# Side-chain swaps in a nanobody against Halovivax ribonuclease P protein component 2

Target, ribonuclease P protein component 2 from Halovivax: MKHLPKHLRPRWRYLSVGLETPPGESVARRSFQRECWYAAQNLLGDPGSAAADLTVVAFEFGGSDGGTSGSTEETGAKGEFGEALVRVRRGETDPARAALACIDSIDDVPVGVHVRGVSGTIRAARNSFLELA

Starting nanobody (VHH): QVQLQESGGGLVQAGGSLRLSCAASGSDIRYFRMGWYRQAPGKQRELVAVIKGSSTNYADSVKGRFTISRDNAKNTVYLQMDSLRPEDTAVYYCNAEYRLLEPENYWGQGTQVTVSS

A model of the two together, with the target as the first chain:
Amino acid sequence: MKHLPKHLRPRWRYLSVGLETPPGESVARRSFQRECWYAAQNLLGDPGSAAADLTVVAFEFGGSDGGTSGSTEETGAKGEFGEALVRVRRGETDPARAALACIDSIDDVPVGVHVRGVSGTIRAARNSFLELA
Amino acid sequence: QVQLQESGGGLVQAGGSLRLSCAASGSDIRYFRMGWYRQAPGKQRELVAVIKGSSTNYADSVKGRFTISRDNAKNTVYLQMDSLRPEDTAVYYCNAEYRLLEPENYWGQGTQVTVSS
């Protein structure tokens, strides 16, 4: 392992990503992560994908099930909208946004993938969904 | 950061209808799980209905009588309450929940619904 001064260590950026599907469809976190990897490999090649290192660090899709306590299961968990936080290495945010913009389906489900913004912390990226445009 | 204002409560005869409104400010409600809860005197607050995107879910006691909907242009969520019963008498609260990473909840002040025989 290389020893690096603190200011030369890899740093991360966080993409705030909206997902949209037709009614009655859903997207799993694992499937989205895989599509992020495929999109990066297809657009950037193996070296570019490795440099970007796209990692889904938070994911929500659906969620109208009332699940405060005793929802019997994921009834009605299919929603039209999802939200994700995707971690990317500093300096790779523009290639990453381009790769994510190429995604138009996940497991044969049509999907719109929209990078809303980039933040320096996971908390700021999460909170960007709470702000008015 | 999200502020919720309920309206539309009041006194209504059994069998009647009311429409509750919840106007949201401070955020676009598109990414929130929006819900209605109610609390009758001496009881715990209970879920009535919830909406996110096109998905809805209802408590068994209100299915077929109540309808939750949203109007994104007005940043507002509605609860249409039909075939009201005295048992529906409660304070009704609007809720906005954001679950990404960790749950965060916002509540309105509530609106009284009273259903008389």
């Amino acid at each position: 392992m290389k020893h690096l001064p603190k200011h030369l260590r890899p740093r991360w950026r966080y993409l705030s990503v909206g997902l949209e599907t037709p009614p009655g469809e859903s997207v799993a976190r694992r499937s989205f992560q895989r599509e992020c990897w495929y999109a990066a490999q297809n657009l950037l090649g193996d070296p570019g994908s490795a440099a970007a290192d796209l990692t889904v660090v938070a994911f929500e899709f659906g969620g109208s099930d009332g699940g405060t306590s005793g929802s019997t299961e994921e009834t009605g968990a299919k929603g039209e909208f999802g939200e994700a936080l995707v971690r990317v290495r500093r300096g790779e945010t523009d290639p990453a946004r381009a790769a994510l913009a190429c995604i138009d389906s996940i497991d044969d489900v049509p999907v719109g993938v929209h990078v809303r913004g980039v933040s320096g912390t996971i908390r700021a990226a999460r909170n960007s969904f709470l702000e008015l445009a | 950061q999200v502020q919720l204002q309920e309206s539309g409560g009041g006194l209504v005869q059994a069998g009647g209808s009311l429409r509750l409104s919840c106007a949201a400010s401070g955020s676009d409600i598109r990414y929130f799980r929006m819900g209605w809860y109610r609390q009758a005197p001496g009881k715990q607050r209970e879920l009535v209905a919830v909406i996110k995107g096109s998905s809805t879910n209802y408590a068994d006691s209100v299915k077929g009588r109540f309808t939750i909907s949203r109007d994104n242009a007005k940043n507002t969520v509605y609860l249409q309450m039909d075939s009201l019963r005295p048992e529906d008498t409660a304070v009704y609260y609007c809720n906005a929940e954001y679950r990404l990473l960790e749950p965060e909840n916002y509540w309105g002040q509530g609106t009284q619904v009273t259903v008389s025989s």

All structures and binding outcomes described here come from computation, and none has been measured. Residues are numbered sequentially along each chain, without an antibody numbering scheme.

The site combines a sheet surface, a neighbouring helix and nearby loops. In the starting model, the binder's CDR3 lies across the sheet and helix: L100 and L101 cover target A58, L85 and I122 between them, while E102 and E104 form salt bridges with target R123 and R126, respectively. CDR1 reaches target F81, E83 and L130. CDR2 meets a glycine-rich stretch around target G62, along with E80 and E83. Each variant is built on the current lead, the best design up to that point, and is compared with it.

## E102Y

Following E102Y, the complex is predicted to be more stable. The original CDR3 glutamate forms a salt bridge with target R123 and a hydrogen bond from its backbone to target R126. Tyrosine gives up R123 but keeps the backbone bond, and its side chain both lies against R126 and hydrogen-bonds to it. An aromatic ring suits the flat guanidinium group of arginine, and this pairing plausibly outweighs an exposed salt bridge. The variant becomes the current lead.

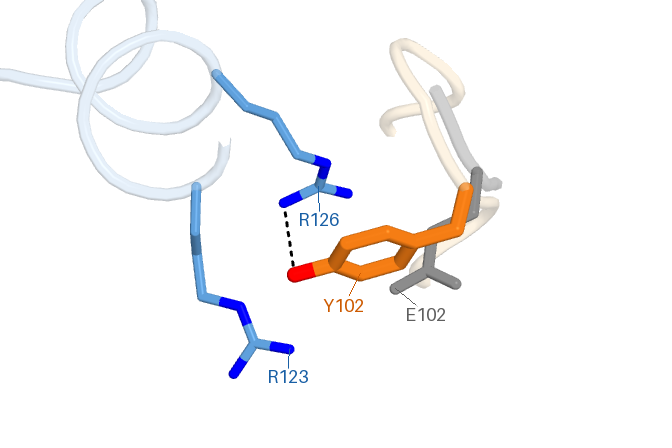
E102Y beside target R123 and R126, with the old side chain in gray, the new one in orange and target residues in blue. The close-ups each come from a single predicted structure, whose polar contacts are dashed; the text goes by what most predictions agree on, which may be fewer bonds.

## T56P

After T56P, the modelled binder holds the target about as tightly as the current lead does. The CDR2 threonine hydrogen-bonds to the backbone of target E73, whereas proline makes no lasting contact. That bond appears to contribute little, perhaps because its partner lies in a flexible part of the target. The lead keeps T56.

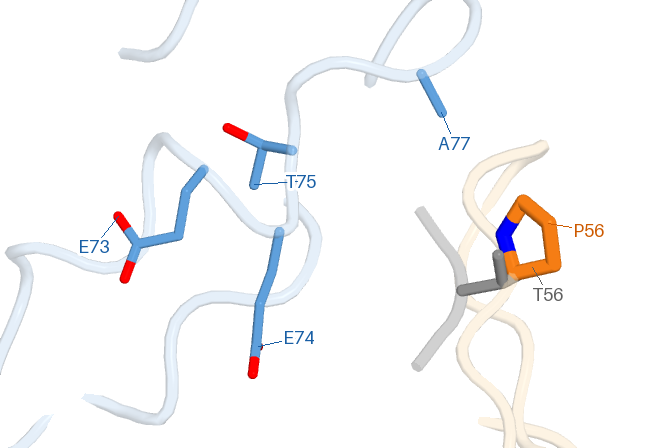
T56P with target E73, E74, T75 and A77.

## S55H + Y98A

Once S55H + Y98A is introduced, the predicted interaction weakens sharply, and the binder cannot be placed reliably on the target. In the lead, S55 of CDR2 only grazes target G63 and E80. Y98 of CDR3 hydrogen-bonds to the backbone of target R126 and rests against R126, F129 and L130. Alanine cannot supply those side-chain contacts, and histidine may crowd CDR2, but the pair does not separate these effects. Both swaps are dropped.

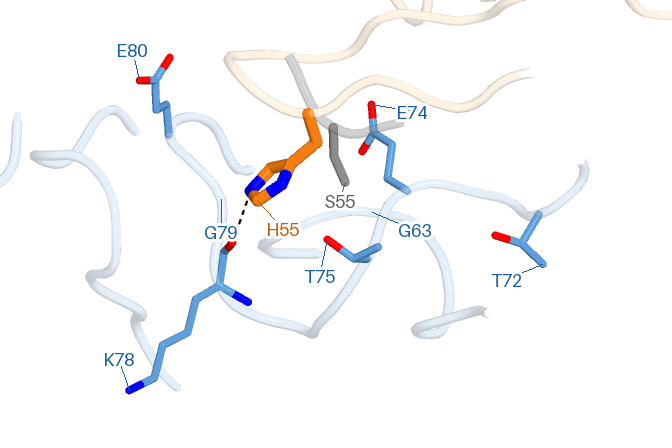
S55H among target G63, T72, E74, T75, K78, G79 and E80.

## G53T

G53T seems to hurt predicted binding severely, leaving no dependable model of the complex. The CDR2 glycine has only a faint contact with target F81, so lost contacts do not explain the result. Glycine allows close approach and unusual backbone angles, either of which a branched threonine could prevent. G53 stays.

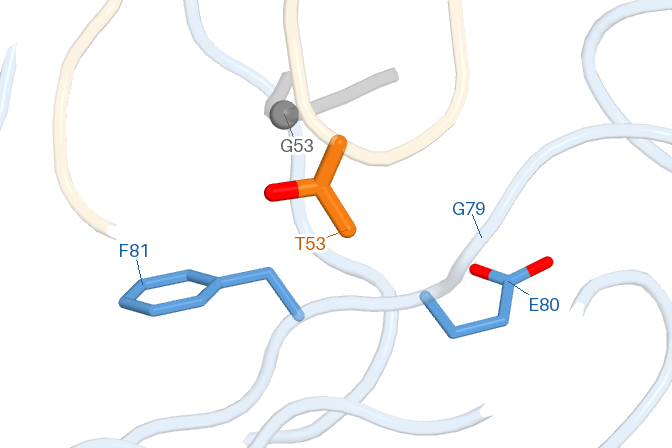
G53T next to target G79, E80 and F81.

## Y102P

Following Y102P, the computed complex is far less stable, and its arrangement is uncertain. The binder's Y102 engages target R126 through both side chain and backbone. Proline lacks the aromatic ring and hydroxyl, has no amide hydrogen and restricts the backbone, so it probably disturbs both kinds of contact. The lead retains tyrosine.

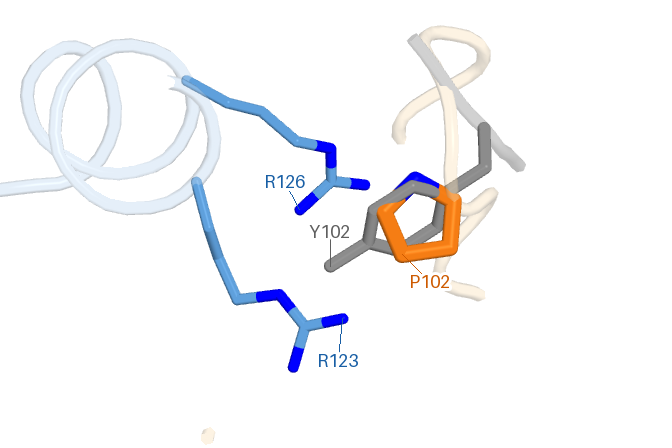
Y102P, overlaid on the earlier design's pose, with target R123 and R126.

## F32L + R99Q

After F32L + R99Q, the binder is predicted to hold the target more loosely than the current lead does. F32 of CDR1 sits against target L130, and R99 of CDR3 against target E60; both replacements only brush these partners. The binder shifts, its D28 loses a main-chain hydrogen bond with target L130, and its K52 trades a salt bridge with target E83 for one with E60. A smaller hydrophobic group and the loss of a positive charge near an acid could each contribute. Neither swap is kept.

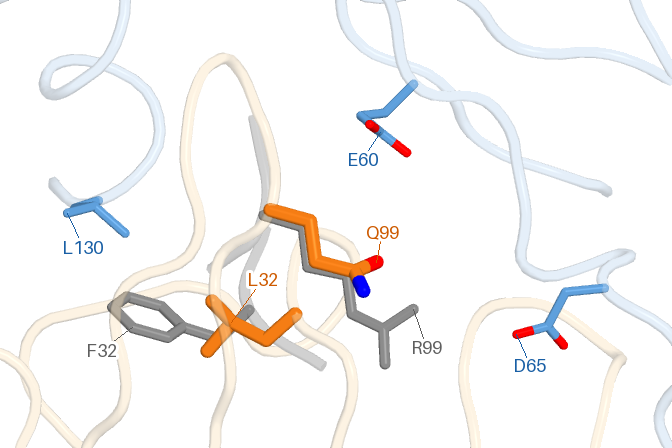
F32L + R99Q with target E60, D65 and L130.

## Y98R

Once Y98R is introduced, the modelled interaction strengthens. Like tyrosine, the arginine hydrogen-bonds to the backbone of target R126 and lies along R126 and L130. It loses contact with target F129 but adds a salt bridge to target E83, which appears to outweigh the nearby like charges of target R116 and R126.

The binder also repositions. Its Y31 gains target G82 and L130, and its framework N75 reaches target L132. Meanwhile, binder Y31 and L100 leave target F129, and binder K52 releases target E83. The gain may therefore reflect the new fit as well as the new charge pair. This variant becomes the current lead.

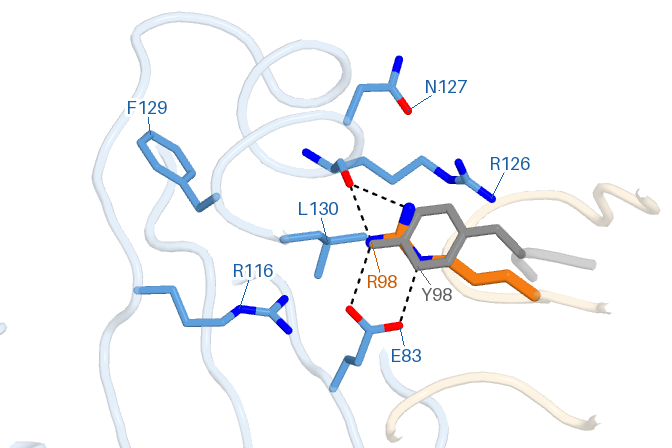
Y98R among target E83, R116, R126, N127, F129 and L130.

## S54A

S54A seems to carry a large cost in predicted binding. In the lead, this CDR2 serine hydrogen-bonds to target E80 through side chain and backbone, and pairs its main chain with that of target G79. Alanine retains only a light touch on E80. The binder shifts, separating its Y31 from target F81 and G82 and its R98 from target L130. New CDR3 hydrogen bonds to target E60 and R126 do not compensate. The serine hydroxyl likely secures the loop so that its backbone bonds can form, and S54 is retained.

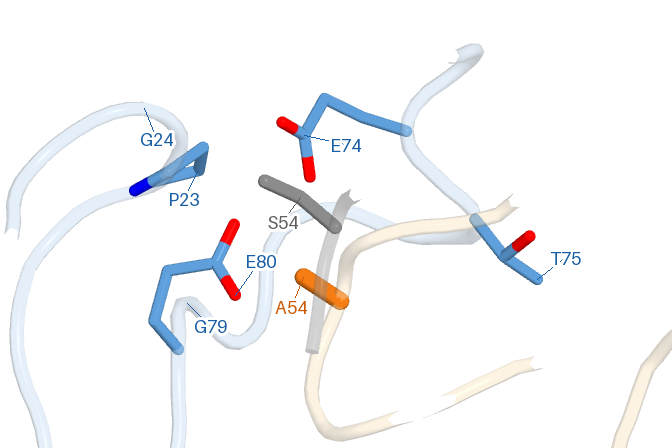
S54A with target P23, G24, E74, T75, G79 and E80.

## G53A + Y102W

Following G53A + Y102W, the complex is predicted to be much less stable, with no well-defined binding position. In the lead, binder G53 skims target G79 and E80, while binder Y102 contacts target R126 and hydrogen-bonds to target N127. Tryptophan is bulkier and lacks the hydroxyl. The earlier G53T result makes alanine a plausible cause too, but neither swap is tested alone. Both are discarded.

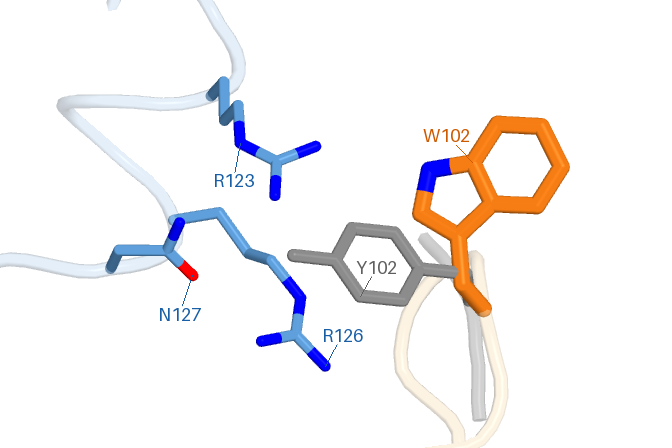
Y102W, superimposed on the earlier design's pose, with target R123, R126 and N127.

## K52N

After K52N, the computed hold on the target is far looser than that of the current lead, and no reliable placement emerges. The CDR2 lysine no longer pairs with target E83 in this lead, but it lies against target G62 and G63. Asparagine may be too short to reach this stretch, and it removes a positive charge from a region rich in target acids. K52 remains.

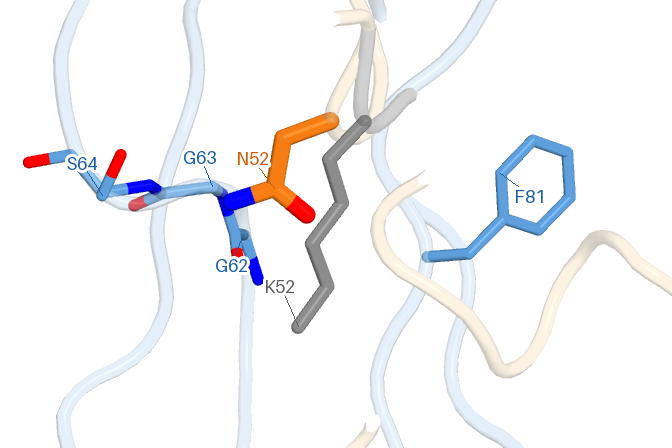
K52N, laid onto the earlier design's pose, with target G62, G63, S64 and F81.

## S55G

Once S55G is introduced, the predicted interaction weakens markedly. The CDR2 serine has only marginal contact with target D65 and G67, and glycine has similarly slight contact with target S64. Binder N57 gains target G67, while binder Y102 loses its hydrogen bond to target N127. These small changes do not account for so large an effect, although added loop flexibility might. The lead keeps S55.

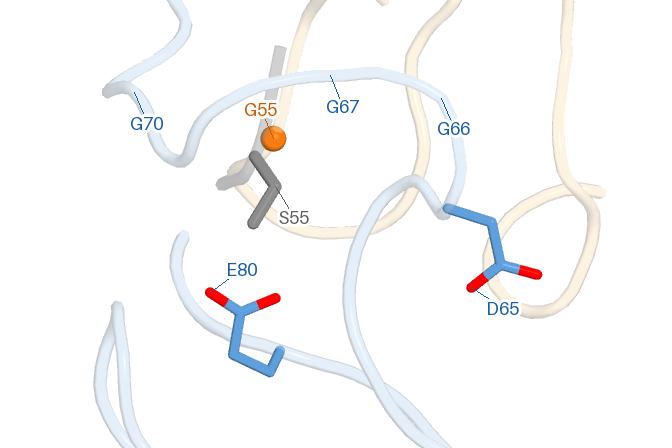
S55G near target D65, G66, G67, G70 and E80.

## R98E

R98E appears highly damaging to predicted binding, and the model finds no convincing arrangement. The binder's arginine pairs with target E83 while sitting close to target R116 and R126. Glutamate might seem suited to those arginines, but it would face a like charge at E83 and offer less reach toward L130. Since neutral tyrosine also supports a complex, a positive charge looks helpful without being essential, whereas this short acidic side chain is poorly tolerated. R98 stays.

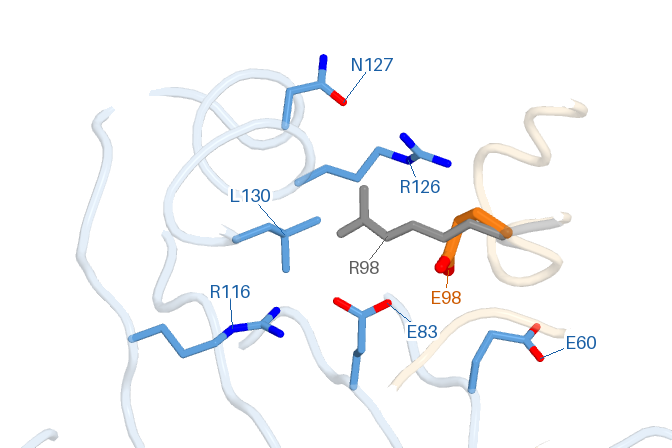
R98E, overlaid on the earlier design's pose, with target E60, E83, R116, R126, N127 and L130.

## S27Q + Y31M

Following S27Q + Y31M, the modelled complex is far less stable. In the lead's CDR1, S27 contacts target L130, and Y31 spans target G18, F81, G82, E83 and L130. Glutamine makes no persistent contact, and methionine only brushes target E83, R116 and F129. As the binder shifts, its D28 loses the main-chain bond to target L130, and its D28 and N75 both leave target L132. Binder Y102 gains a hydrogen bond to target R126. Loss of the broad ring at position 31 is a plausible cause, though S27Q may contribute. Neither is carried forward.

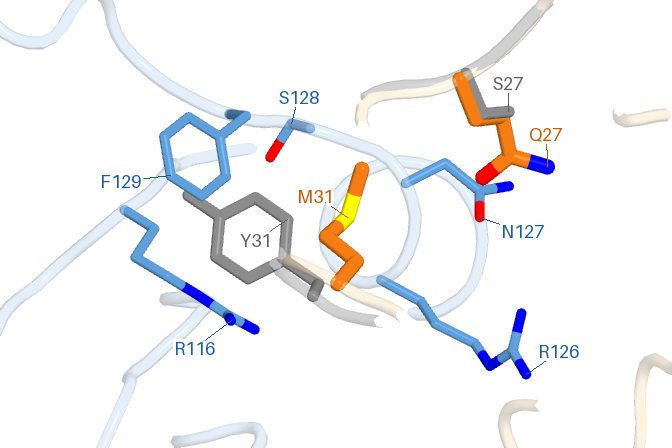
S27Q + Y31M, with the old binder laid onto the new pose, near target R116, R126, N127, S128 and F129.

## Y31S

After Y31S, the binder is expected to hold the target much more loosely than the current lead does, and its position is unresolved. This swap isolates position 31. Serine keeps a hydroxyl but cannot cover the sheet surface around target G18 and G82, where the absence of side chains leaves room for a ring. Together with the methionine variant, it suggests that tyrosine's size and flat shape matter. Y31 is retained.

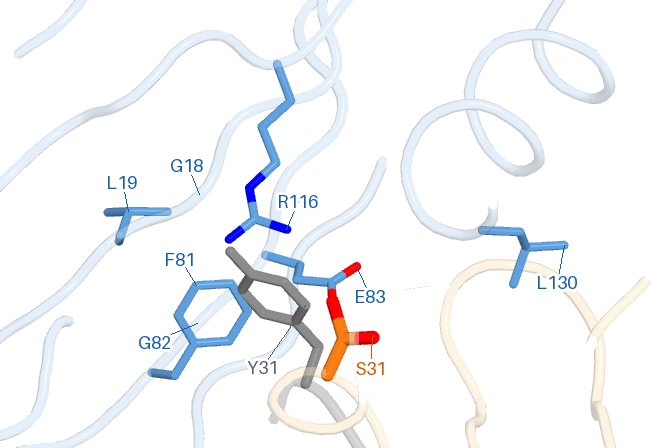
Y31S with target G18, L19, F81, G82, E83, R116 and L130.

## G26T + R33K

Once G26T + R33K is introduced, the predicted interaction strengthens. Both positions lie in CDR1, and neither has a stable target contact in the lead. T26 now lightly touches target L130, E131 and L132, while K33 stays clear of the target. Binder S54 also gains a hydrogen bond to target S69. The contacts explain the improvement only weakly, and neither swap can be credited alone. Both are carried forward.

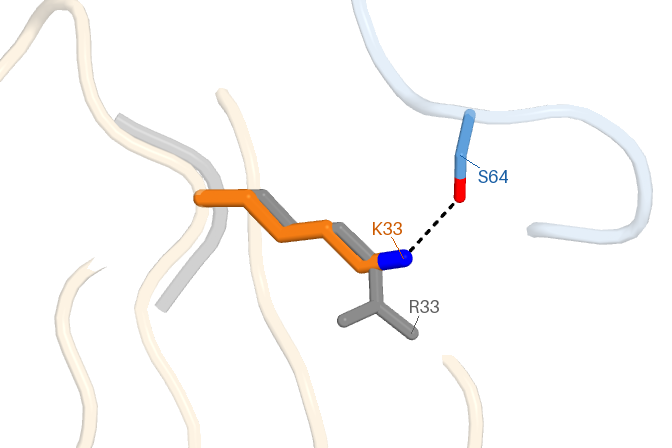
R33K with target S64.

## The resulting design

The best design overall carries G26T + R33K + Y98R + E102Y. It is predicted to bind far better than the starting nanobody, and its interface is modelled with confidence.

Final sequence: QVQLQESGGGLVQAGGSLRLSCAASTSDIRYFKMGWYRQAPGKQRELVAVIKGSSTNYADSVKGRFTISRDNAKNTVYLQMDSLRPEDTAVYYCNAERRLLYPENYWGQGTQVTVSS

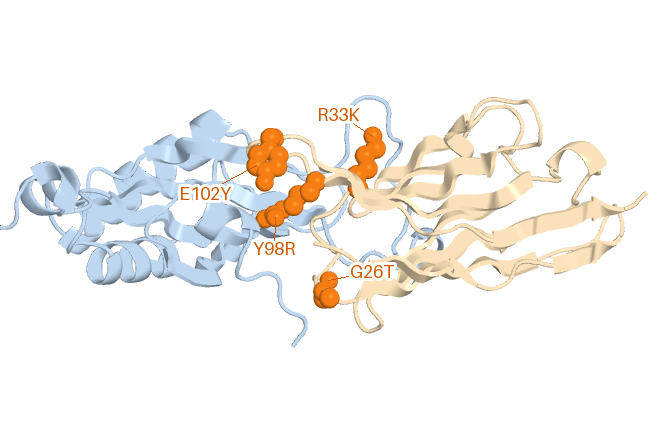
The whole final complex, with the target in pale blue, the binder in pale orange and side chains that differ from the start as orange spheres.

## What the predictions favor at this site

The predictions favor a CDR3 gathered around target R126. Binder position 98 does best with arginine, which reaches target E83, and position 102 with tyrosine, which lies against target R126 and bonds to N127. Binder L100 and L101 cover the hydrophobic patch at target A58, L85 and I122, and binder E104 pairs with R126, although these three positions are never varied.

In CDR1, the models favor tyrosine at 31 over the target sheet, with binder D28 and F32 holding the segment around target L130. In CDR2, they favor a long basic side chain at 52, glycine at 53, a serine hydroxyl at 54 for target E80, and serine at 55. Position 56 tolerates proline in the one lead tested.

The predictions argue against glutamate at binder position 98, proline at 102, a small side chain at 31 and the combination F32L + R99Q. They also counsel caution across binder positions 52 to 55, where every variant tried is computed to bind far worse, even when the original residue scarcely contacts the target.